# A minibinder against a HIT family protein from Oceanospirillaceae

The starting design was a 73-residue minibinder that laid its first helix across the target, a HIT family protein from Oceanospirillaceae. The early turns of the helix met the target's Arg105, Pro114 and Phe117, the middle faced Asn86, His94, His99 and His101, and the far end reached Phe5, Asp29 and Phe31. The binder's fourth strand ran alongside target residues Met118, Phe121 and Trp128.

Target sequence: MSCIFCQINQEQIPSHTIYQDDHCRAIVDKFPLSPGHVIVLSKTHQGSVDDLPETELTAMWSAARRISKAMKAADNSVKDVHFLINDGPAANQHVPHVHLHVIPRYGWDLGMLPVRFMTRFVNPLNHWGRSKESAQWAESLSTQL

Starting design: DLYEAFFIIGNFVSEFLQHNEYDDELVEDSMSFVVDGIRYDVHIAKVKRKVEVTLVTLGLTFIFKFEVEDDSN

Predicted structure:
Amino acid sequence: MSCIFCQINQEQIPSHTIYQDDHCRAIVDKFPLSPGHVIVLSKTHQGSVDDLPETELTAMWSAARRISKAMKAADNSVKDVHFLINDGPAANQHVPHVHLHVIPRYGWDLGMLPVRFMTRFVNPLNHWGRSKESAQWAESLSTQL
Amino acid sequence: DLYEAFFIIGNFVSEFLQHNEYDDELVEDSMSFVVDGIRYDVHIAKVKRKVEVTLVTLGLTFIFKFEVEDDSN
């Protein structure tokens, strides 16, 4: 079965990997909701948390906690972190492979996040998925892990 | 609130693009949700690198067009 996250786990397509073990792989999200957004992929191809081996779920959350600490260490503008799993199509899961979002929050200066998200689309350059920024975050986070 | 609504929209768009990054044909999807009693209807369509997101809320229609950046590093 070929899915985008399996291809990343198998190193068949490029990623900005910051951490991996036998159970999970963490990469900088190519389409970030905020600067430094990371996703933690399960190594097993399962579409639902309900079907994921407990050891992988535990490893994914342990990695997410380490990454959250690394985000705050790498950039003191990071105040808090959102953790989110979209589990199932009704919960907005598009890639049918369990992944855990780790999304940095920048406090009141990010109360304008809707505006920053929207201006990304109306910017004269109109581009998303900037690989250079993701690579810079991957380097910064790897240093802290 | 408005932050929560755009967080949901952003997550939907990001997940859609991750799933369909390498598709050359037209792909599209829609979702609807309610935050603080306000309905949001979101549609996304992509052909190769060109993306169009349509948001209908509060009786208004917003259209956002952008391109997915080429992975060229």

All structures and outcomes here were predicted by computation, and none was checked by experiment. Each trial made one replacement in the template, meaning the best design up to that point, and was compared with it.

## The fourth strand

Trial 1, F64V, was predicted to be harmless. The binder's Phe64 had rested on the target's Met118 and Phe121, and valine reached both. A small hydrophobic side chain apparently served this patch about as well as a ring. With no gain, the starting design remained the template.

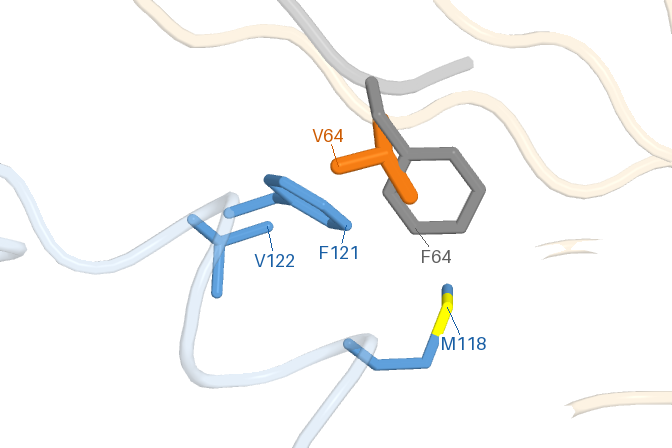
F64V beside target residues Met118, Phe121 and Val122, with the old side chain gray, the new one orange and the target's residues blue. The close-ups each come from a single predicted structure, whose polar contacts are dashed; only those that persist from model to model count as bonds in the text.

In trial 2, E67D scored about level with the template and was not kept. Binder residue 67 formed a backbone-to-backbone hydrogen bond with the target's Trp128, which survived the shortening of the acidic side chain. The binder's Ser14 stopped touching Trp128, at no evident cost.

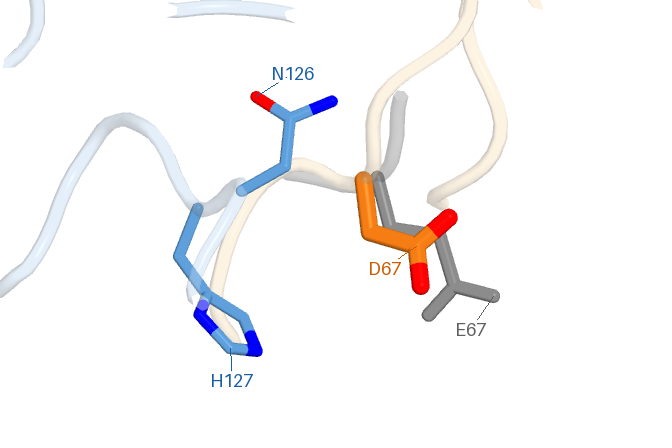
E67D with the target's Asn126 and His127.

## The first helix, from the histidines to Arg105

E15A, in trial 3, was predicted to be harmful and was discarded. The binder's Glu15 had hydrogen-bonded to the target's Asn86, His99 and His101 and to the backbone of His94, while lying against His94 and His99. With alanine, the binder could no longer be placed on the target with confidence. A methyl group can neither reach so far nor accept hydrogen bonds, so the glutamate probably anchored the helix in this polar site.

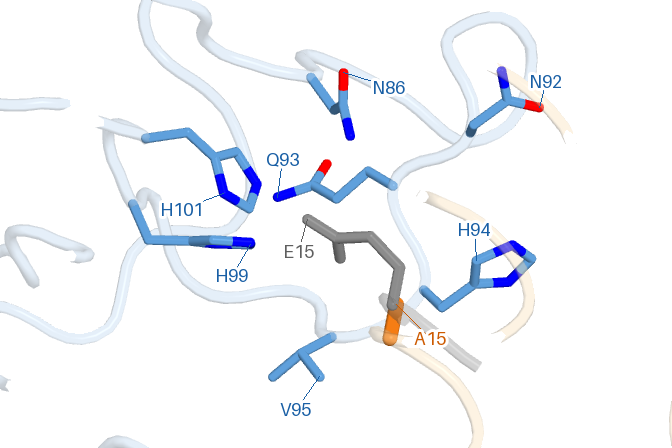
E15A among target residues Asn86, Asn92, His94, His99 and His101.

Computed binding held steady with Y3E in trial 4. The binder's Tyr3 had hydrogen-bonded to the target's Arg105 and pressed against Arg105, Leu113 and Pro114. Glutamate exchanged these contacts for a salt bridge to Arg105, which may have offset the lost packing. The template kept its tyrosine.

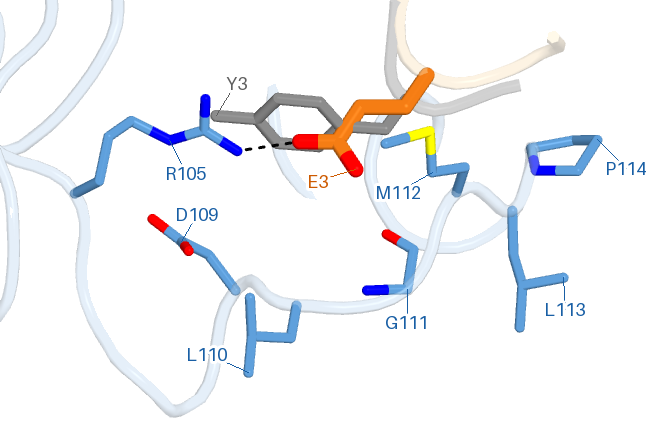
Y3E near the target's Arg105, Leu113 and Pro114.

## The strand beside Phe121 and Trp128

Trial 5 introduced F66Y, which was expected to bind about as well as the template. The binder's Phe66 had touched the target's Phe121 and Trp128, whereas tyrosine touched only Phe121. Binder residues Ser14 and Glu69 also lost contacts with Trp128, suggesting that the design depended little on that tryptophan. The replacement was set aside.

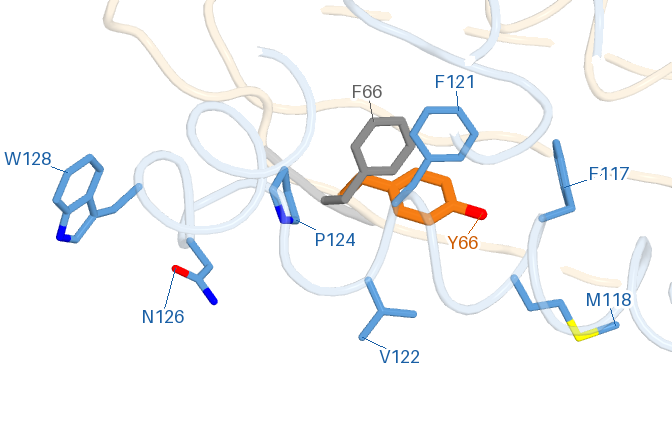
F66Y with nearby target residues, including Phe117, Phe121 and Trp128.

## The surface around Asp29, Lys30 and Phe31

E21Q scored above the template in trial 6. In the loop after the first helix, the binder's Glu21 had formed a salt bridge with the target's Lys30 and lain against Lys30 and Phe31. Glutamine hydrogen-bonded to Lys30 and stayed on Phe31, while the binder's Ser14 lost its contact with Trp128. The contacts alone did not explain the gain, though a neutral amide may be easier to bury beside an aromatic ring than a charge. The Gln21 design became the template.

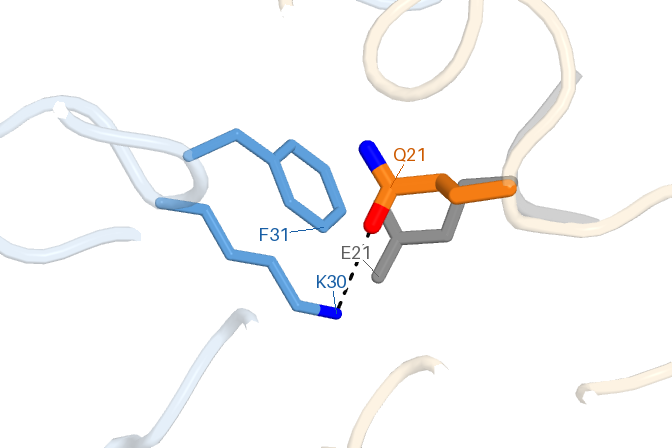
E21Q next to the target's Lys30 and Phe31.

With S14N in trial 7, computed binding went up. The binder's Ser14, on the first helix, had touched the target's Phe31 and hydrogen-bonded to its backbone. Asparagine preserved that bond, added one to the target's Asp29 and packed against Leu33 instead of Phe31. Its longer side chain, able both to donate and to accept hydrogen bonds, probably bridged this site better. Elsewhere, the binder's Tyr3 gained a hydrogen bond to the target's His82, and Asn11 gained a backbone-mediated one with the target's Asn92. Asn14 was carried forward.

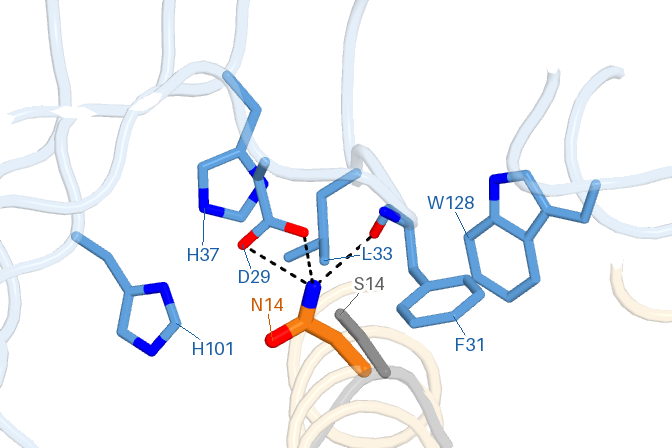
S14N among target residues Asp29, Phe31, Leu33 and His37.

Trial 8, Q18W, gave a design expected to be a stronger binder. Near the end of the helix, the binder's Gln18 had contacted the target's Phe5 and Phe31 and hydrogen-bonded to Asp29. Tryptophan retained these interactions and extended its packing to Ile8, Ile27, Asp29, Lys30 and Ile39. The likely reason for the gain was that the indole filled a largely hydrophobic pocket while still offering an NH to the aspartate. The binder's Glu15 also settled against the target's Asn86, although Tyr3 lost its hydrogen bond to the target's Arg105. Trp18 joined Asn14 and Gln21 in the template.

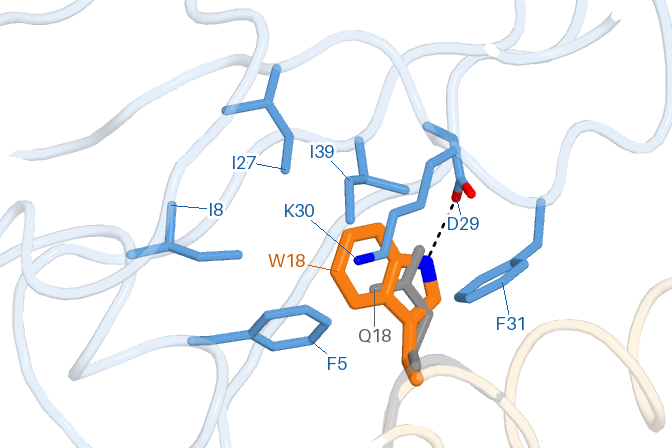
Q18W surrounded by the target's Phe5, Ile8, Ile27, Asp29, Phe31 and Ile39.

## The binder's strands

The charge reversal K65E, in trial 9, was neither superior nor inferior by the score and was not adopted. The binder's Lys65, on the fourth strand, had shared a backbone hydrogen bond with the target's Phe121. Glutamate only grazed Phe121, Val122 and Asn123. The binder's Glu69 gained a hydrogen bond to the backbone of the target's Ser131, and Trp18 lost touch with the target's Ile39. The sign of the charge at position 65 seemed to matter little.

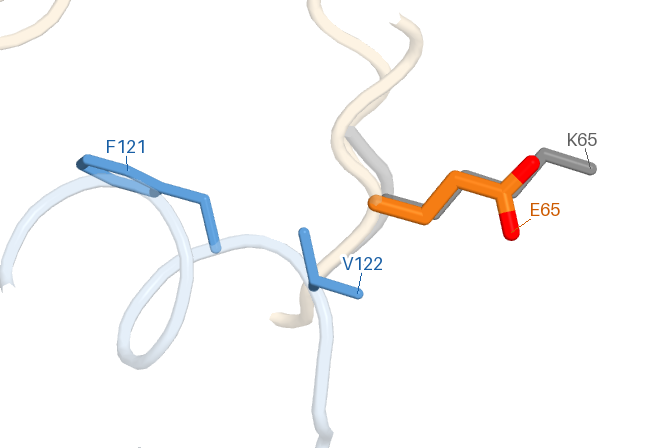
K65E alongside target residues Phe121 and Val122.

Trial 10 tested I38V, and computed binding was essentially unchanged. Neither isoleucine nor valine at this position on the binder's second strand made lasting contact with the target, which probably explained why removing a methyl group had so little effect. Ile38 stayed.

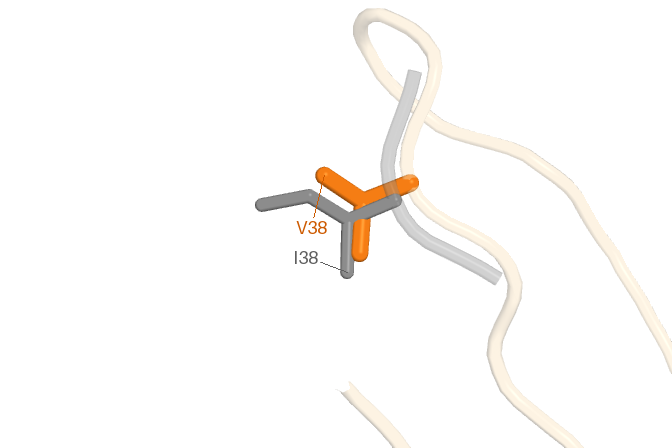
I38V, with no target residue close enough to be drawn.

## The patch around Pro114, Phe117 and Phe121

F6Y was predicted to be harmless in trial 11, but it did not displace the template. The binder's Phe6, early in the helix, had lain on the target's Leu113, Pro114 and Phe117. Of these, tyrosine kept only Phe117, and it formed hydrogen bonds to Arg120 and the backbone of Leu33. The binder's Tyr3 gained contacts with the target's His82 and Arg105, and Leu55 met the target's Phe117. The new interactions may simply have balanced the lost hydrophobic ones.

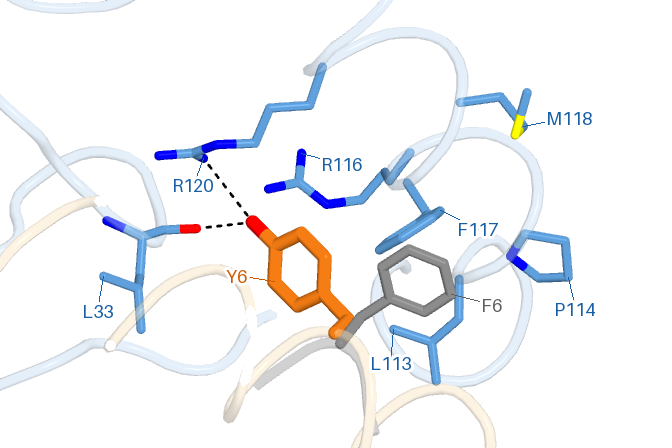
F6Y with the target's Leu33, Leu113, Pro114, Phe117 and Arg120.

In trial 12, K65F scored on a par with the template, so the binder retained Lys65. Phenylalanine lost the backbone hydrogen bond to the target's Phe121 and merely brushed that residue, while the binder's Glu69 picked up contacts with the target's Gly129 and Ser131. Like glutamate before it, the ring found no substantial partner, suggesting that this side chain had little role in the interface.

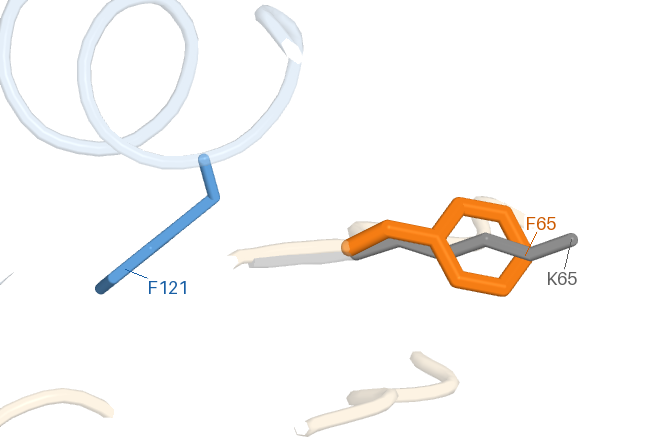
K65F near the target's Phe121.

L2V, the replacement in trial 13, was inferior by the score and was dropped. At the start of the helix, the binder's Leu2 had rested on the target's Pro114, whereas the shorter valine made no persistent contact. The loss of reach was a plausible cause, and valine's branching close to the backbone also tends to suit a helix less well.

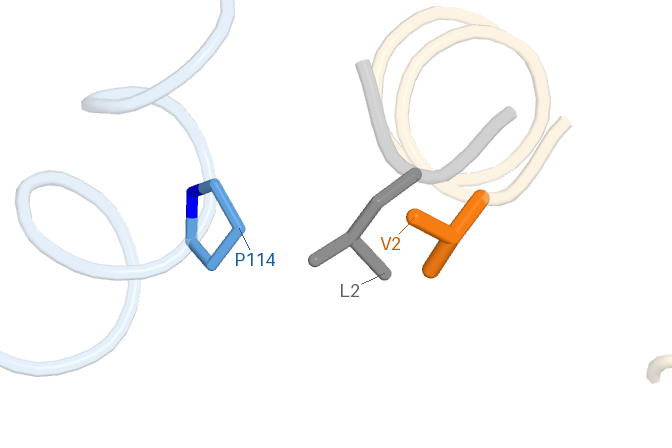
L2V opposite the target's Pro114.

## The loop facing His127 to Ser131

Trial 14, E69Q, left computed binding about where it was. In the template, the binder's Glu69, just past the fourth strand, only skimmed the target's His127, Trp128 and Ser131. Glutamine lay against His127, Gly129 and Arg130 and formed a backbone hydrogen bond with Trp128. Why the closer fit brought no gain was unclear from the contacts, and the replacement was not kept.

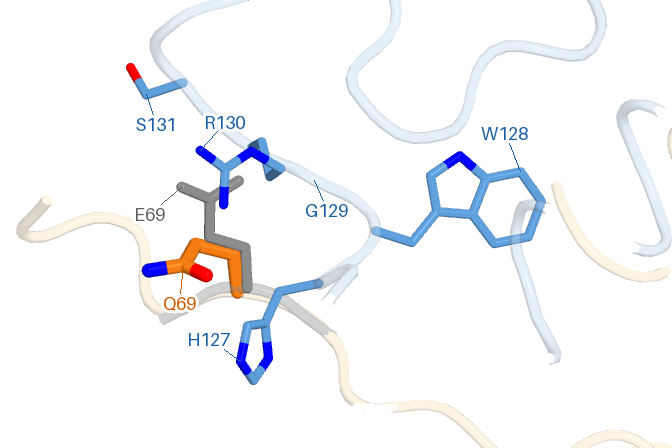
E69Q along the target stretch from His127 to Ser131.

## The far end of the helix and the adjacent strand

H19W, in trial 15, was expected to make the binder neither stronger nor weaker. The binder's His19 had packed against the target's His94 and Val95. Tryptophan added Pro96, and the neighboring Trp18 reached the target's Ile4. The larger ring may have stayed too exposed here to contribute much, and the template kept His19.

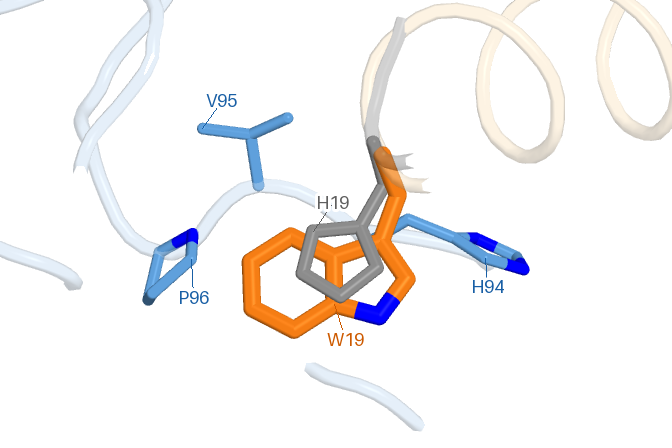
H19W against target residues His94, Val95 and Pro96.

The L17I design of trial 16 scored much the same as the template and was passed over. The binder's Leu17 had contacted the target's Phe31, and isoleucine contacted both Phe31 and Trp128. The binder's Trp18 gained the target's Ile4, while Glu15 lost its packing on the target's Asn92. Either aliphatic shape appeared adequate beside Phe31.

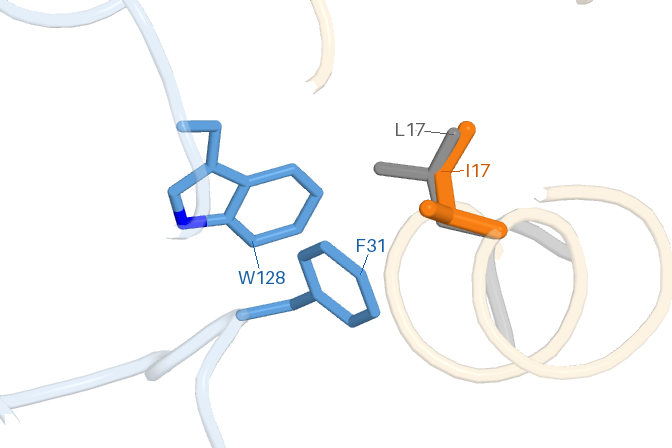
L17I with the target's Phe31 and Trp128.

Trial 17, F66L, was predicted to be harmless and left the template unchanged. On the binder's fourth strand, leucine rested on the target's Phe121 just as phenylalanine had, and Glu69 gained a hydrogen bond to the backbone of the target's Ser131. Together with F66Y, this suggested that position 66 could accommodate either an aromatic or an aliphatic side chain.

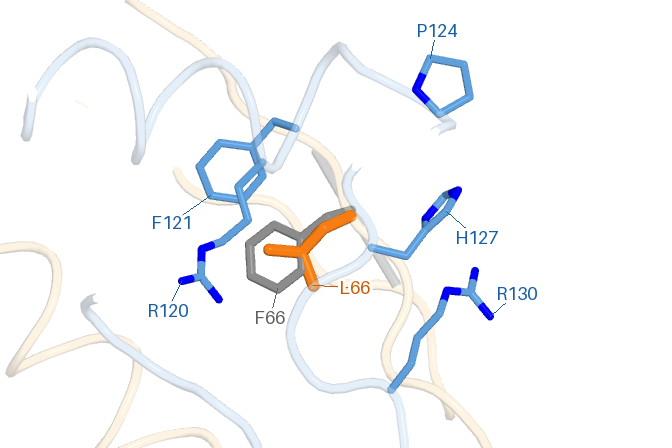
F66L near target residues Arg120, Phe121 and Pro124.

## The whole interface

The best design overall was the template from trial 8, carrying E21Q, S14N and Q18W. It scored far above the starting design, and its interface was predicted with confidence.

Final design: DLYEAFFIIGNFVNEFLWHNQYDDELVEDSMSFVVDGIRYDVHIAKVKRKVEVTLVTLGLTFIFKFEVEDDSN

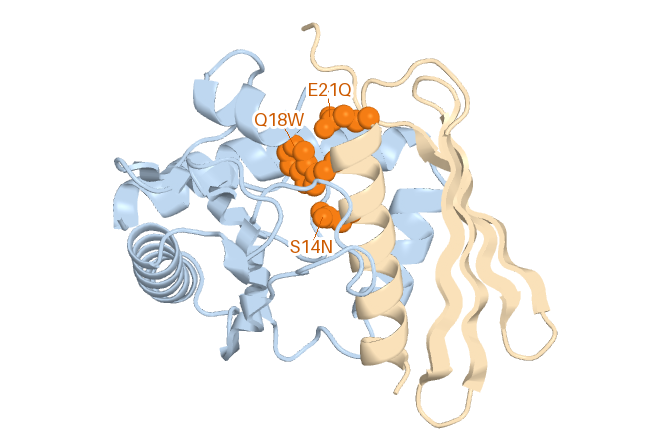
The final complex, with the target pale blue, the binder pale orange and the side chains that differ from the start shown as orange spheres.

The predictions favored a helix anchored by glutamate at binder position 15, facing the target's Asn86, His94, His99 and His101. All the gains came around the target's Asp29, Lys30 and Phe31. There, binder position 14 favored an asparagine linking Asp29 to the Phe31 backbone, and position 21 favored neutral glutamine over glutamate. Position 18 favored tryptophan, a large ring that could fill the pocket lined by Phe5, Ile8, Ile27 and Ile39 and still hydrogen-bond to Asp29.

At the other end of the helix, the predictions favored leucine at binder position 2, long enough to reach the target's Pro114. The binder's Phe7, Asn11 and Phe12 also sat in the interface but were never varied. Binder positions 3, 6, 17, 19, 38, 64 to 67 and 69 tolerated the replacements tried, and extra contacts there brought no predicted gain. The changes to avoid were shortening Leu2 to valine and stripping Glu15 of its hydrogen-bonding side chain.